Student: The target is a SnoaL-like domain protein from Rhodococcus. Which part does the minibinder cover?

Target sequence: MSAEQNIEITKKGYAAFSAGDAEAAMEALADDIEWIIPGDSAVSGSYHGKAEVGGLWMKMAEKALATSPQHFLGDDERVVVLTHVTAGGEGWDSADVMTFRDGKVVKIQTAGDTAKFEKVFGSR

Starting binder: DEDDFDFRFEEDDDDDSFRVAFEDDDDVEYYELPLDDDGDPEIARWLKRLLKNVDRNQWSDAKTVVRALEEAFEERRR

Folding the sequences together gives this model.
Amino acid sequence: MSAEQNIEITKKGYAAFSAGDAEAAMEALADDIEWIIPGDSAVSGSYHGKAEVGGLWMKMAEKALATSPQHFLGDDERVVVLTHVTAGGEGWDSADVMTFRDGKVVKIQTAGDTAKFEKVFGSR
Amino acid sequence: DEDDFDFRFEEDDDDDSFRVAFEDDDDVEYYELPLDDDGDPEIARWLKRLLKNVDRNQWSDAKTVVRALEEAFEERRR
């Protein structure tokens, strides 16, 4: 898949997530998706498969997490999303690095403010 | 025990690019990102804000972001 195709898929996923359409947001993810959230917060760790990602999204919804993606950049293997995140009355900048295989996301590596993750979601 | 990791932004006002350097005791890894044309000064500012808030346990995550951006910009130039 081309960089532009991967970016379009990513944009659709973020738009669906923001609209609260979990089914549509899941369409971009491979069945073997791995999502890694850094730090020692209650949401930090590795999420394997769509069911566990859904559980993560429920935790995010409990704190009204909203994302405002500002930049999408990529190539034929990865897309980087630079986004502003708000949750639990806090705001921070974050990045998601998405690895693609055959038009599906197989890995998401989040980087962001782990102190804010812990403040909003609590310690593990 | 924790490693003594550091990163910094290296900019030249006369240059159309900037570098992000990740410094380990024995090694320094450099990533060069354009500021104009295929790069965006706003992206450089975003990256600086992001990296200021990344702690040491996220350093490999931060490198992953910077490397992916570098590759994306190289793709645009090709």
């Amino acid at each position: 898949m081309s960089a532009e195709q991967n970016i379009e898929i990513t944009k659709k996923g973020y738009a669906a997530f923001s609209a609260g359409d979990a089914e549509a947001a899941m369409e971009a993810l491979a069945d073997d998706i791995e999502w890694i959230i850094p730090g020692d917060s209650a949401v930090s760790g590795s999420y394997h498969g769509k069911a566990e990602v859904g559980g993560l999204w429920m935790k995010m919804a409990e704190k009204a997490l909203a994302t405002s993606p500002q930049h999408f950049l990529g190539d034929d293997e990865r897309v980087v999303v630079l986004t502003h995140v708000t949750a639990g009355g806090e705001g921070w900048d974050s990045a998601d690095v998405m690895t693609f295989r055959d038009g599906k996301v197989v890995k998401i590596q989040t980087a962001g403010d782990t102190a804010k993750f812990e403040k909003v979601f609590g310690s593990r | 025990d924790e490693d003594d990791f550091d990163f910094r932004f290296e900019e030249d006002d006369d240059d159309d690019s900037f570098r992000v350097a990740f410094e380990d005791d024995d090694d320094v890894e450099y990533y060069e990102l354009p500021l104009d044309d295929d790069g965006d000064p706003e992206i450089a500012r975003w990256l600086k804000r992001l990296l200021k808030n990344v702690d040491r346990n996220q350093w490999s995550d931060a490198k992953t972001v910077v490397r992916a951006l570098e590759e994306a910009f190289e793709e645009r130039r090709r």

Tutor: Two binder helices lie across a sheet, where the target's hydrophobic L73, V80, L82, A95 and V97 are bordered by polar residues such as H71, R78, D93, Q109 and D113. All structures and binding outcomes here are computed, with no experiment behind them.

Student: What does the first trial, D61Q+T64V+A68W, do?

Tutor: It is predicted to impair binding severely. Originally, D61 hydrogen-bonds to target Q109, T64 rests on target V97, and A68 grazes target R78, V80 and V97. The variant has no reliable placement. Tryptophan may be too bulky there, though the edits cannot be judged separately.

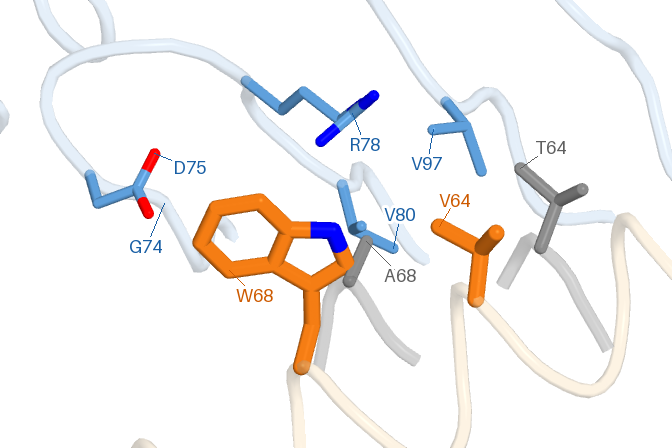
A68W+T64V near target R78, V80 and V97, with old side chains gray, new ones orange and target residues blue. The close-ups each come from a single predicted structure, whose polar contacts are dashed; the text counts only contacts that most of the models share.

Student: And R49Y+Q58L+T64V?

Tutor: This too is predicted to impair binding greatly. R49 forms a salt bridge with target D93, and Q58 hydrogen-bonds to the backbone of target G112. Tyrosine lacks the charge and leucine the polar group, which may be why no convincing pose emerges.

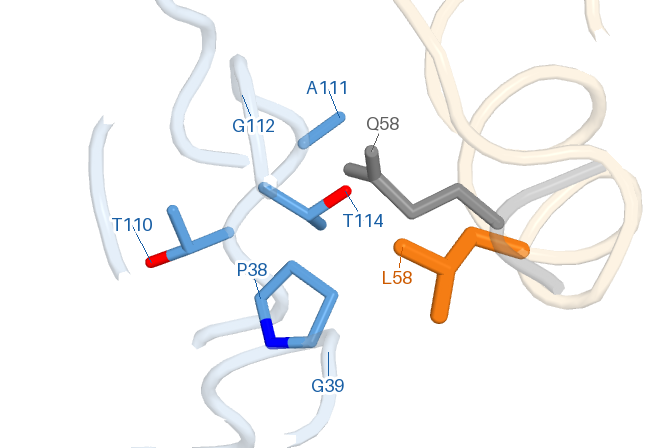
Q58L beside target P38, G112 and T114.

Student: How about R49H+V65N+E75H?

Tutor: Predicted binding is badly impaired, and the new contacts are uncertain. Asparagine puts a polar group where V65 meets the target's nonpolar A95 and V97, while histidine probably weakens the bridge to target D93.

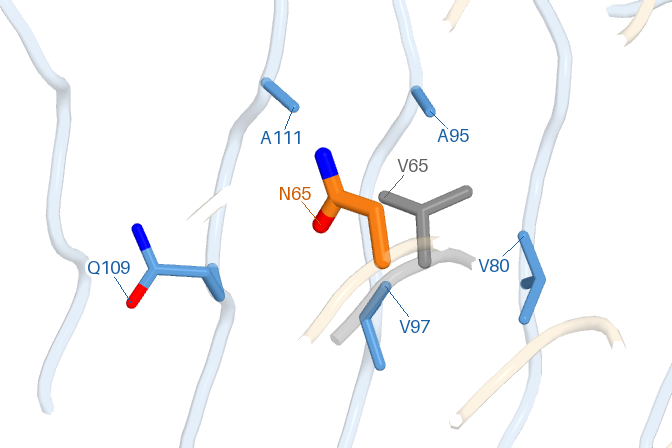
V65N, laid onto the earlier pose, near target A95 and V97.

Student: What happens with Q58L+V65W+L69F?

Tutor: The edits are predicted to impair binding sharply, leaving no dependable pose. V65 already lies against the sheet, as does L69 at target L73 and V80, so aromatic rings could prop the helix away from it.

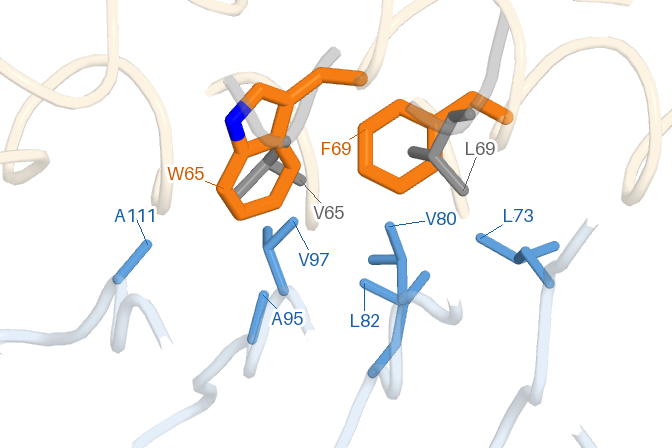
V65W+L69F over target L73, V80, A95 and V97.

Student: And W46Y+R76V?

Tutor: That pair is predicted to impair binding, though less drastically. W46 spreads over target Q70, L82, T83, H84 and D93, and R76 leans on target L73. The variant cannot be placed with confidence, and the old contacts don't reveal which edit is responsible.

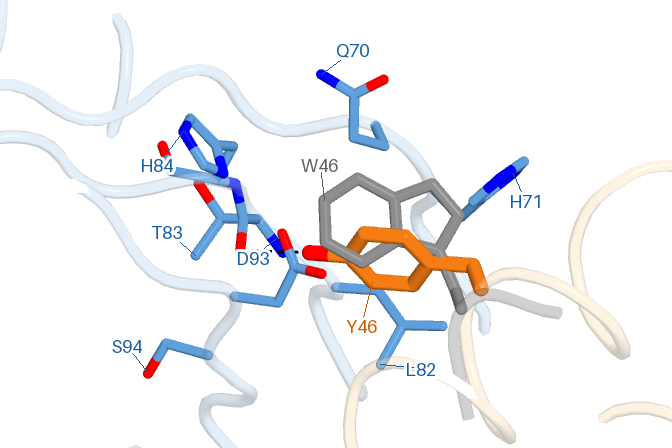
W46Y near target Q70, L82, H84 and D93.

Student: What about D55H+V65F?

Tutor: Modelled binding is heavily impaired, with no settled pose. D55H may disturb the binder loop's hydrogen bond to target T114, and phenylalanine may crowd target A95 and V97.

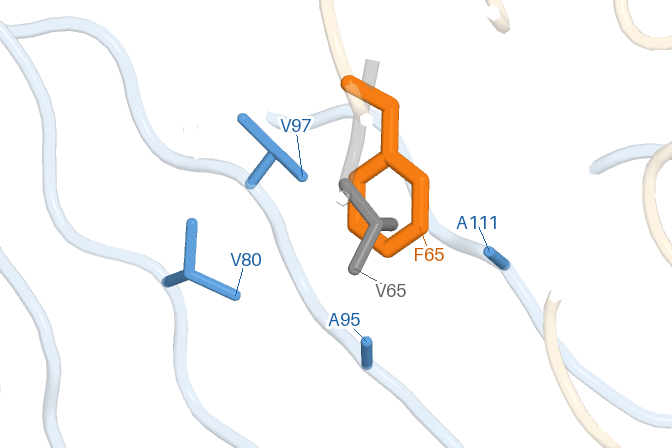
V65F facing target V80, A95 and V97.

Student: How does L50A+N57Q fare?

Tutor: It is predicted to impair binding strongly, and its placement is unresolved. L50 touches target S94, whereas N57 has no lasting contact. Lost leucine packing is a plausible cause, but this trial doesn't isolate it.

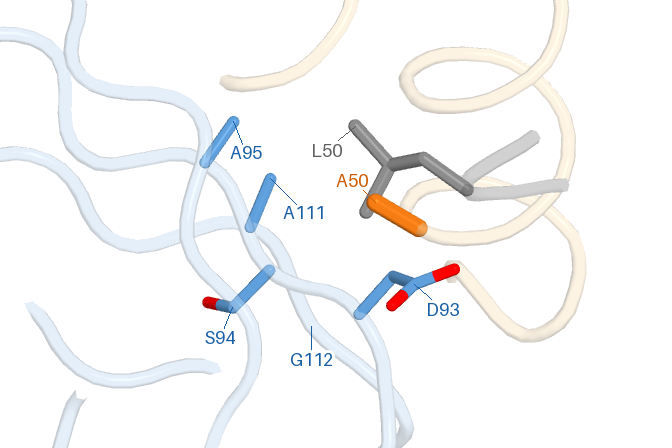
L50A near target D93, S94 and A95.

Student: And L69W+A72N?

Tutor: The prediction is greatly impaired binding, without a trustworthy pose. L69 sits on target L73 and V80, and A72 nestles against target L73 and G74. Both replacements are larger and may not fit so close to the sheet.

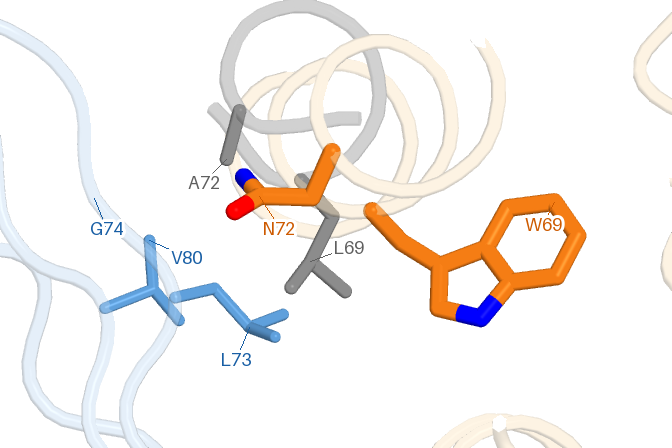
L69W+A72N against target L73, G74 and V80.

Student: What comes of W46E+D55M?

Tutor: These are predicted to impair binding severely, and no clear arrangement results. Glutamate would bring negative charge near target D93, while methionine cannot reproduce aspartate's hydrogen bond to target T114.

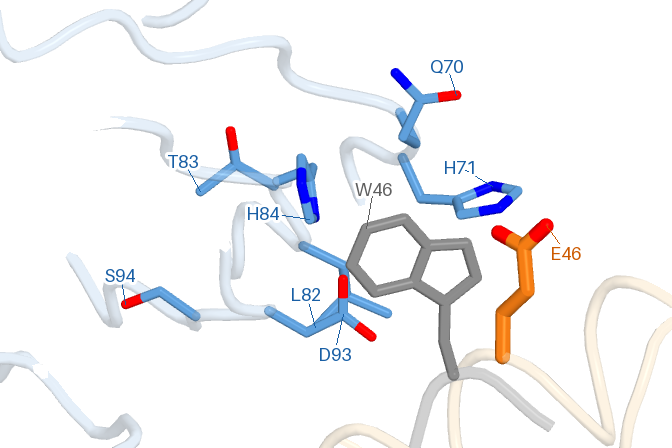
W46E, laid onto the earlier pose, near target Q70, L82 and D93.

Student: And I43Y+D61E+A68L?

Tutor: This trial is predicted to impair binding. I43 contacts target H71 and L73, D61 bonds to target Q109, and A68 skims the sheet. Each side chain grows, which could upset the fit, but the new pose is too uncertain to tell.

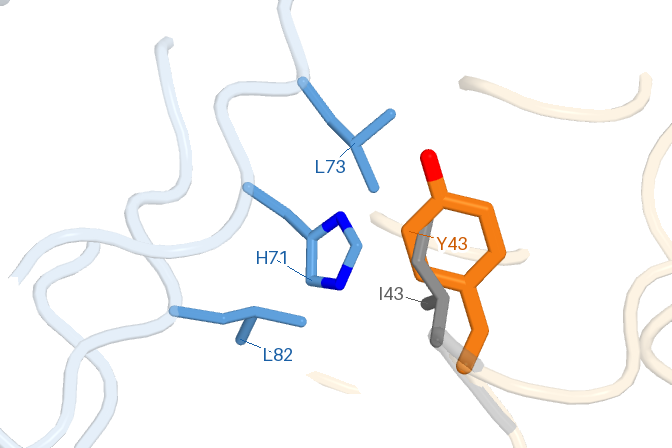
I43Y beside target H71, L73 and L82.

Student: What about W46N+L69I?

Tutor: The pair is predicted to improve binding, and it replaces the start as the running best. N46 trades tryptophan's broad footprint for contact with target H71 and L82. I69 keeps target L73 and V80 and also reaches L82. Elsewhere, binder L50 gains target D93, while binder F73 loses target L73. Isoleucine's branching may suit the sheet, or the smaller N46 may let its helix settle; neither earns the credit alone.

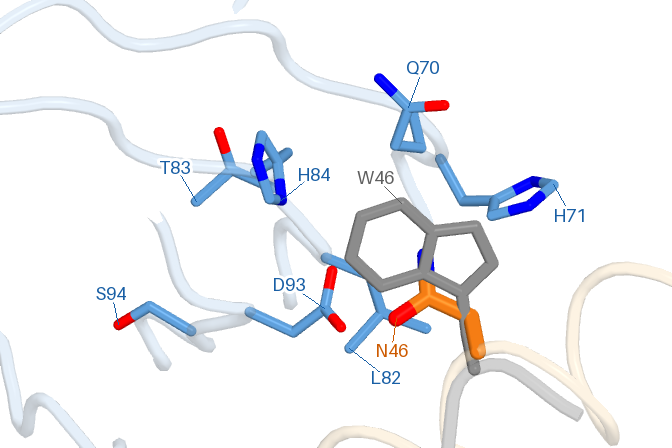
W46N near target Q70, H71, L82 and D93.

Student: With those edits kept, what does E42D+N53D+A72F do?

Tutor: It is predicted to impair binding greatly, with no credible pose. E42 lies against target H71, and N53 against target D113, which an aspartate would probably repel. Phenylalanine may also overfill alanine's space by target L73 and G74.

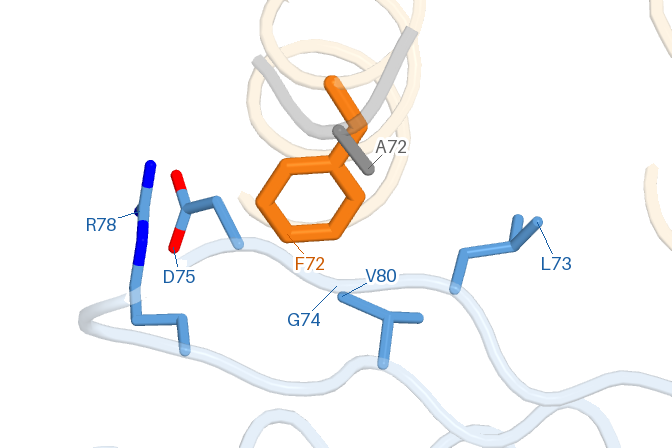
A72F near target L73, G74 and D75.

Student: And E42N+I43S+E75P?

Tutor: Expected binding is severely impaired, and the placement becomes doubtful. Serine offers little to replace I43's packing against target H71 and L73, and proline could distort the binder helix where E75 meets target D75.

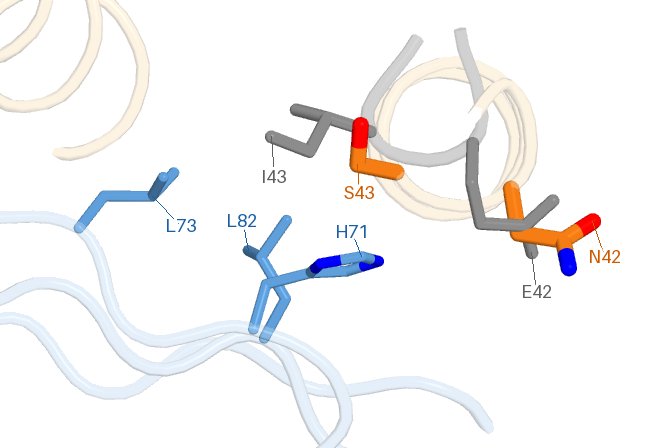
E42N+I43S beside target H71, L73 and L82.

Student: How about D40S+R67M+I69V?

Tutor: Predicted binding is essentially unchanged, so these edits aren't kept. Binder position 40 has no persistent contact either way, and M67 gives up only a glancing touch on target R78. V69 loses target L82 but holds L73 and V80, suggesting that reaching L82 from here isn't essential.

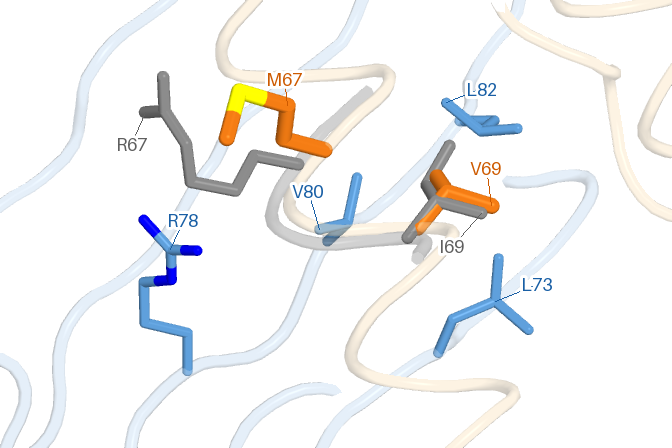
R67M+I69V near target L73, R78, V80 and L82.

Student: And G39E+N53R+T64E?

Tutor: Together they are predicted to improve binding greatly, giving a new running best. R53 keeps its contact with target D113 and adds a salt bridge to it. E64 exchanges threonine's packing on target V97 for a salt bridge with target R78, while E39 only brushes target H71. Binder N46 leaves target L82 and hydrogen-bonds to Q70 and H71, and binder V54 meets target G112. Complementary charges around the hydrophobic patch probably help, though no edit is tested alone.

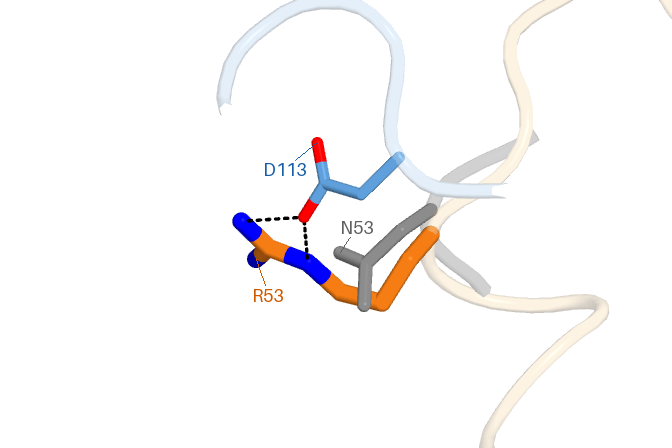
N53R beside target D113.

Student: Building on that, what does I43T+D61V do?

Tutor: It is predicted to impair binding strongly. T43 gains hydrogen bonding to target H71 but loses L73, and V61 touches target V97, Q109 and A111 without aspartate's hydrogen bond to Q109. Binder E64 and V65 gain some packing, but E42, V54 and V65 lose target H71, G112 and A95, respectively. The new contacts apparently don't make up for those lost.

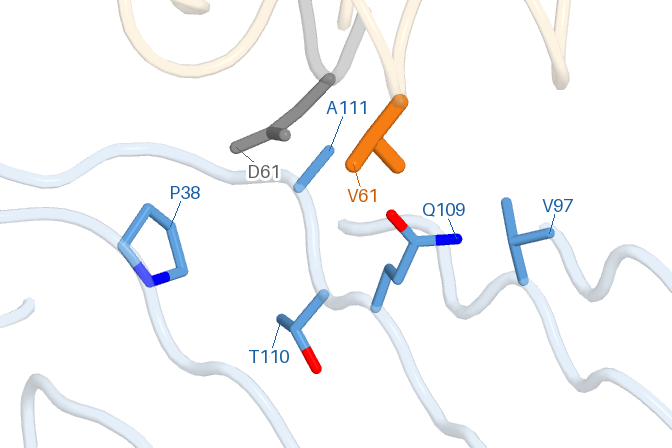
D61V near target V97, Q109 and A111.

Student: What about Y30E+N57R+E75R?

Tutor: Computed binding is badly impaired, and no firm pose is found. Of these binder residues, only E75 steadily touches the target, at A3 and D75. Arginine would seem to suit that aspartate, so the contacts don't explain this result.

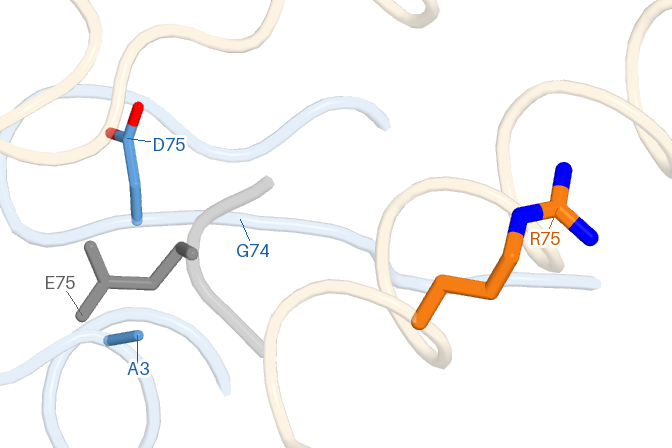
E75R, laid onto the earlier pose, near target A3, G74 and D75.

Student: And Y30E+V65I?

Tutor: These edits are predicted to impair binding severely. The binder adopts a different pose, where I65 has no regular contact in place of valine's packing on target A95 and V97. Even one extra carbon may be too much. However, Y30E, which has no steady target contact before or after, could instead disturb the binder's own fold.

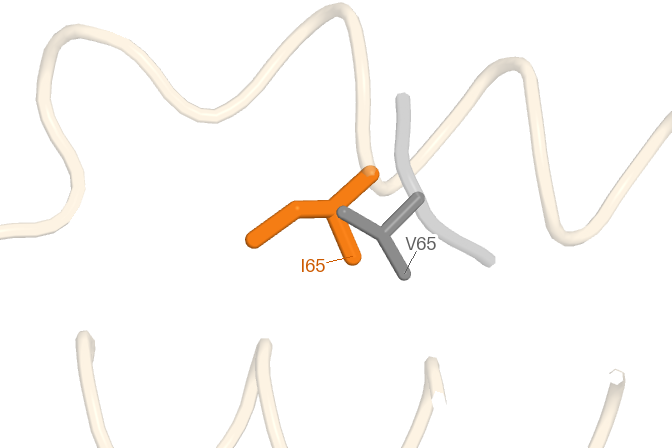
V65I, with the old binder laid onto the new pose.

Student: Which design is best overall?

Tutor: The one carrying G39E+W46N+N53R+T64E+L69I, which is predicted to bind far better than the start, with a confidently modelled interface.

Final binder: DEDDFDFRFEEDDDDDSFRVAFEDDDDVEYYELPLDDDEDPEIARNLKRLLKRVDRNQWSDAKEVVRAIEEAFEERRR

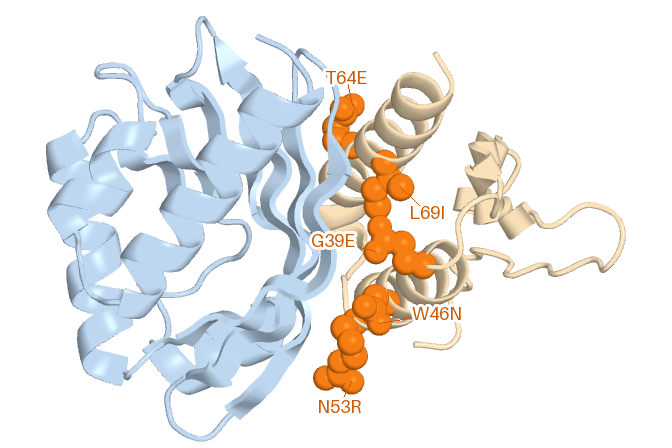
The final complex, with the target pale blue, the binder pale orange and side chains that differ from the start as orange spheres.

Student: So what does this target want from a binder?

Tutor: The predictions favor compact hydrophobic side chains over the sheet: binder V65 on target A95 and V97, isoleucine or valine at 69 on target L73 and V80, and alanines at 68 and 72, supported by binder I43 and L50.

Around that patch they favor matched polar partners. Binder R49, R53 and E64 form salt bridges with target D93, D113 and R78, respectively. Hydrogen bonds join binder N46 to target Q70 and H71, D55 to target T114, Q58 to the backbone of target G112, and D61 to target Q109.

They disfavor larger or polar residues at binder positions 65 and 72, bulk at 68, aromatics at 69, acids facing target D93 or D113, and hydrophobic replacements for binder D55, Q58 or D61. Because every trial combines edits, each of these preferences remains an inference.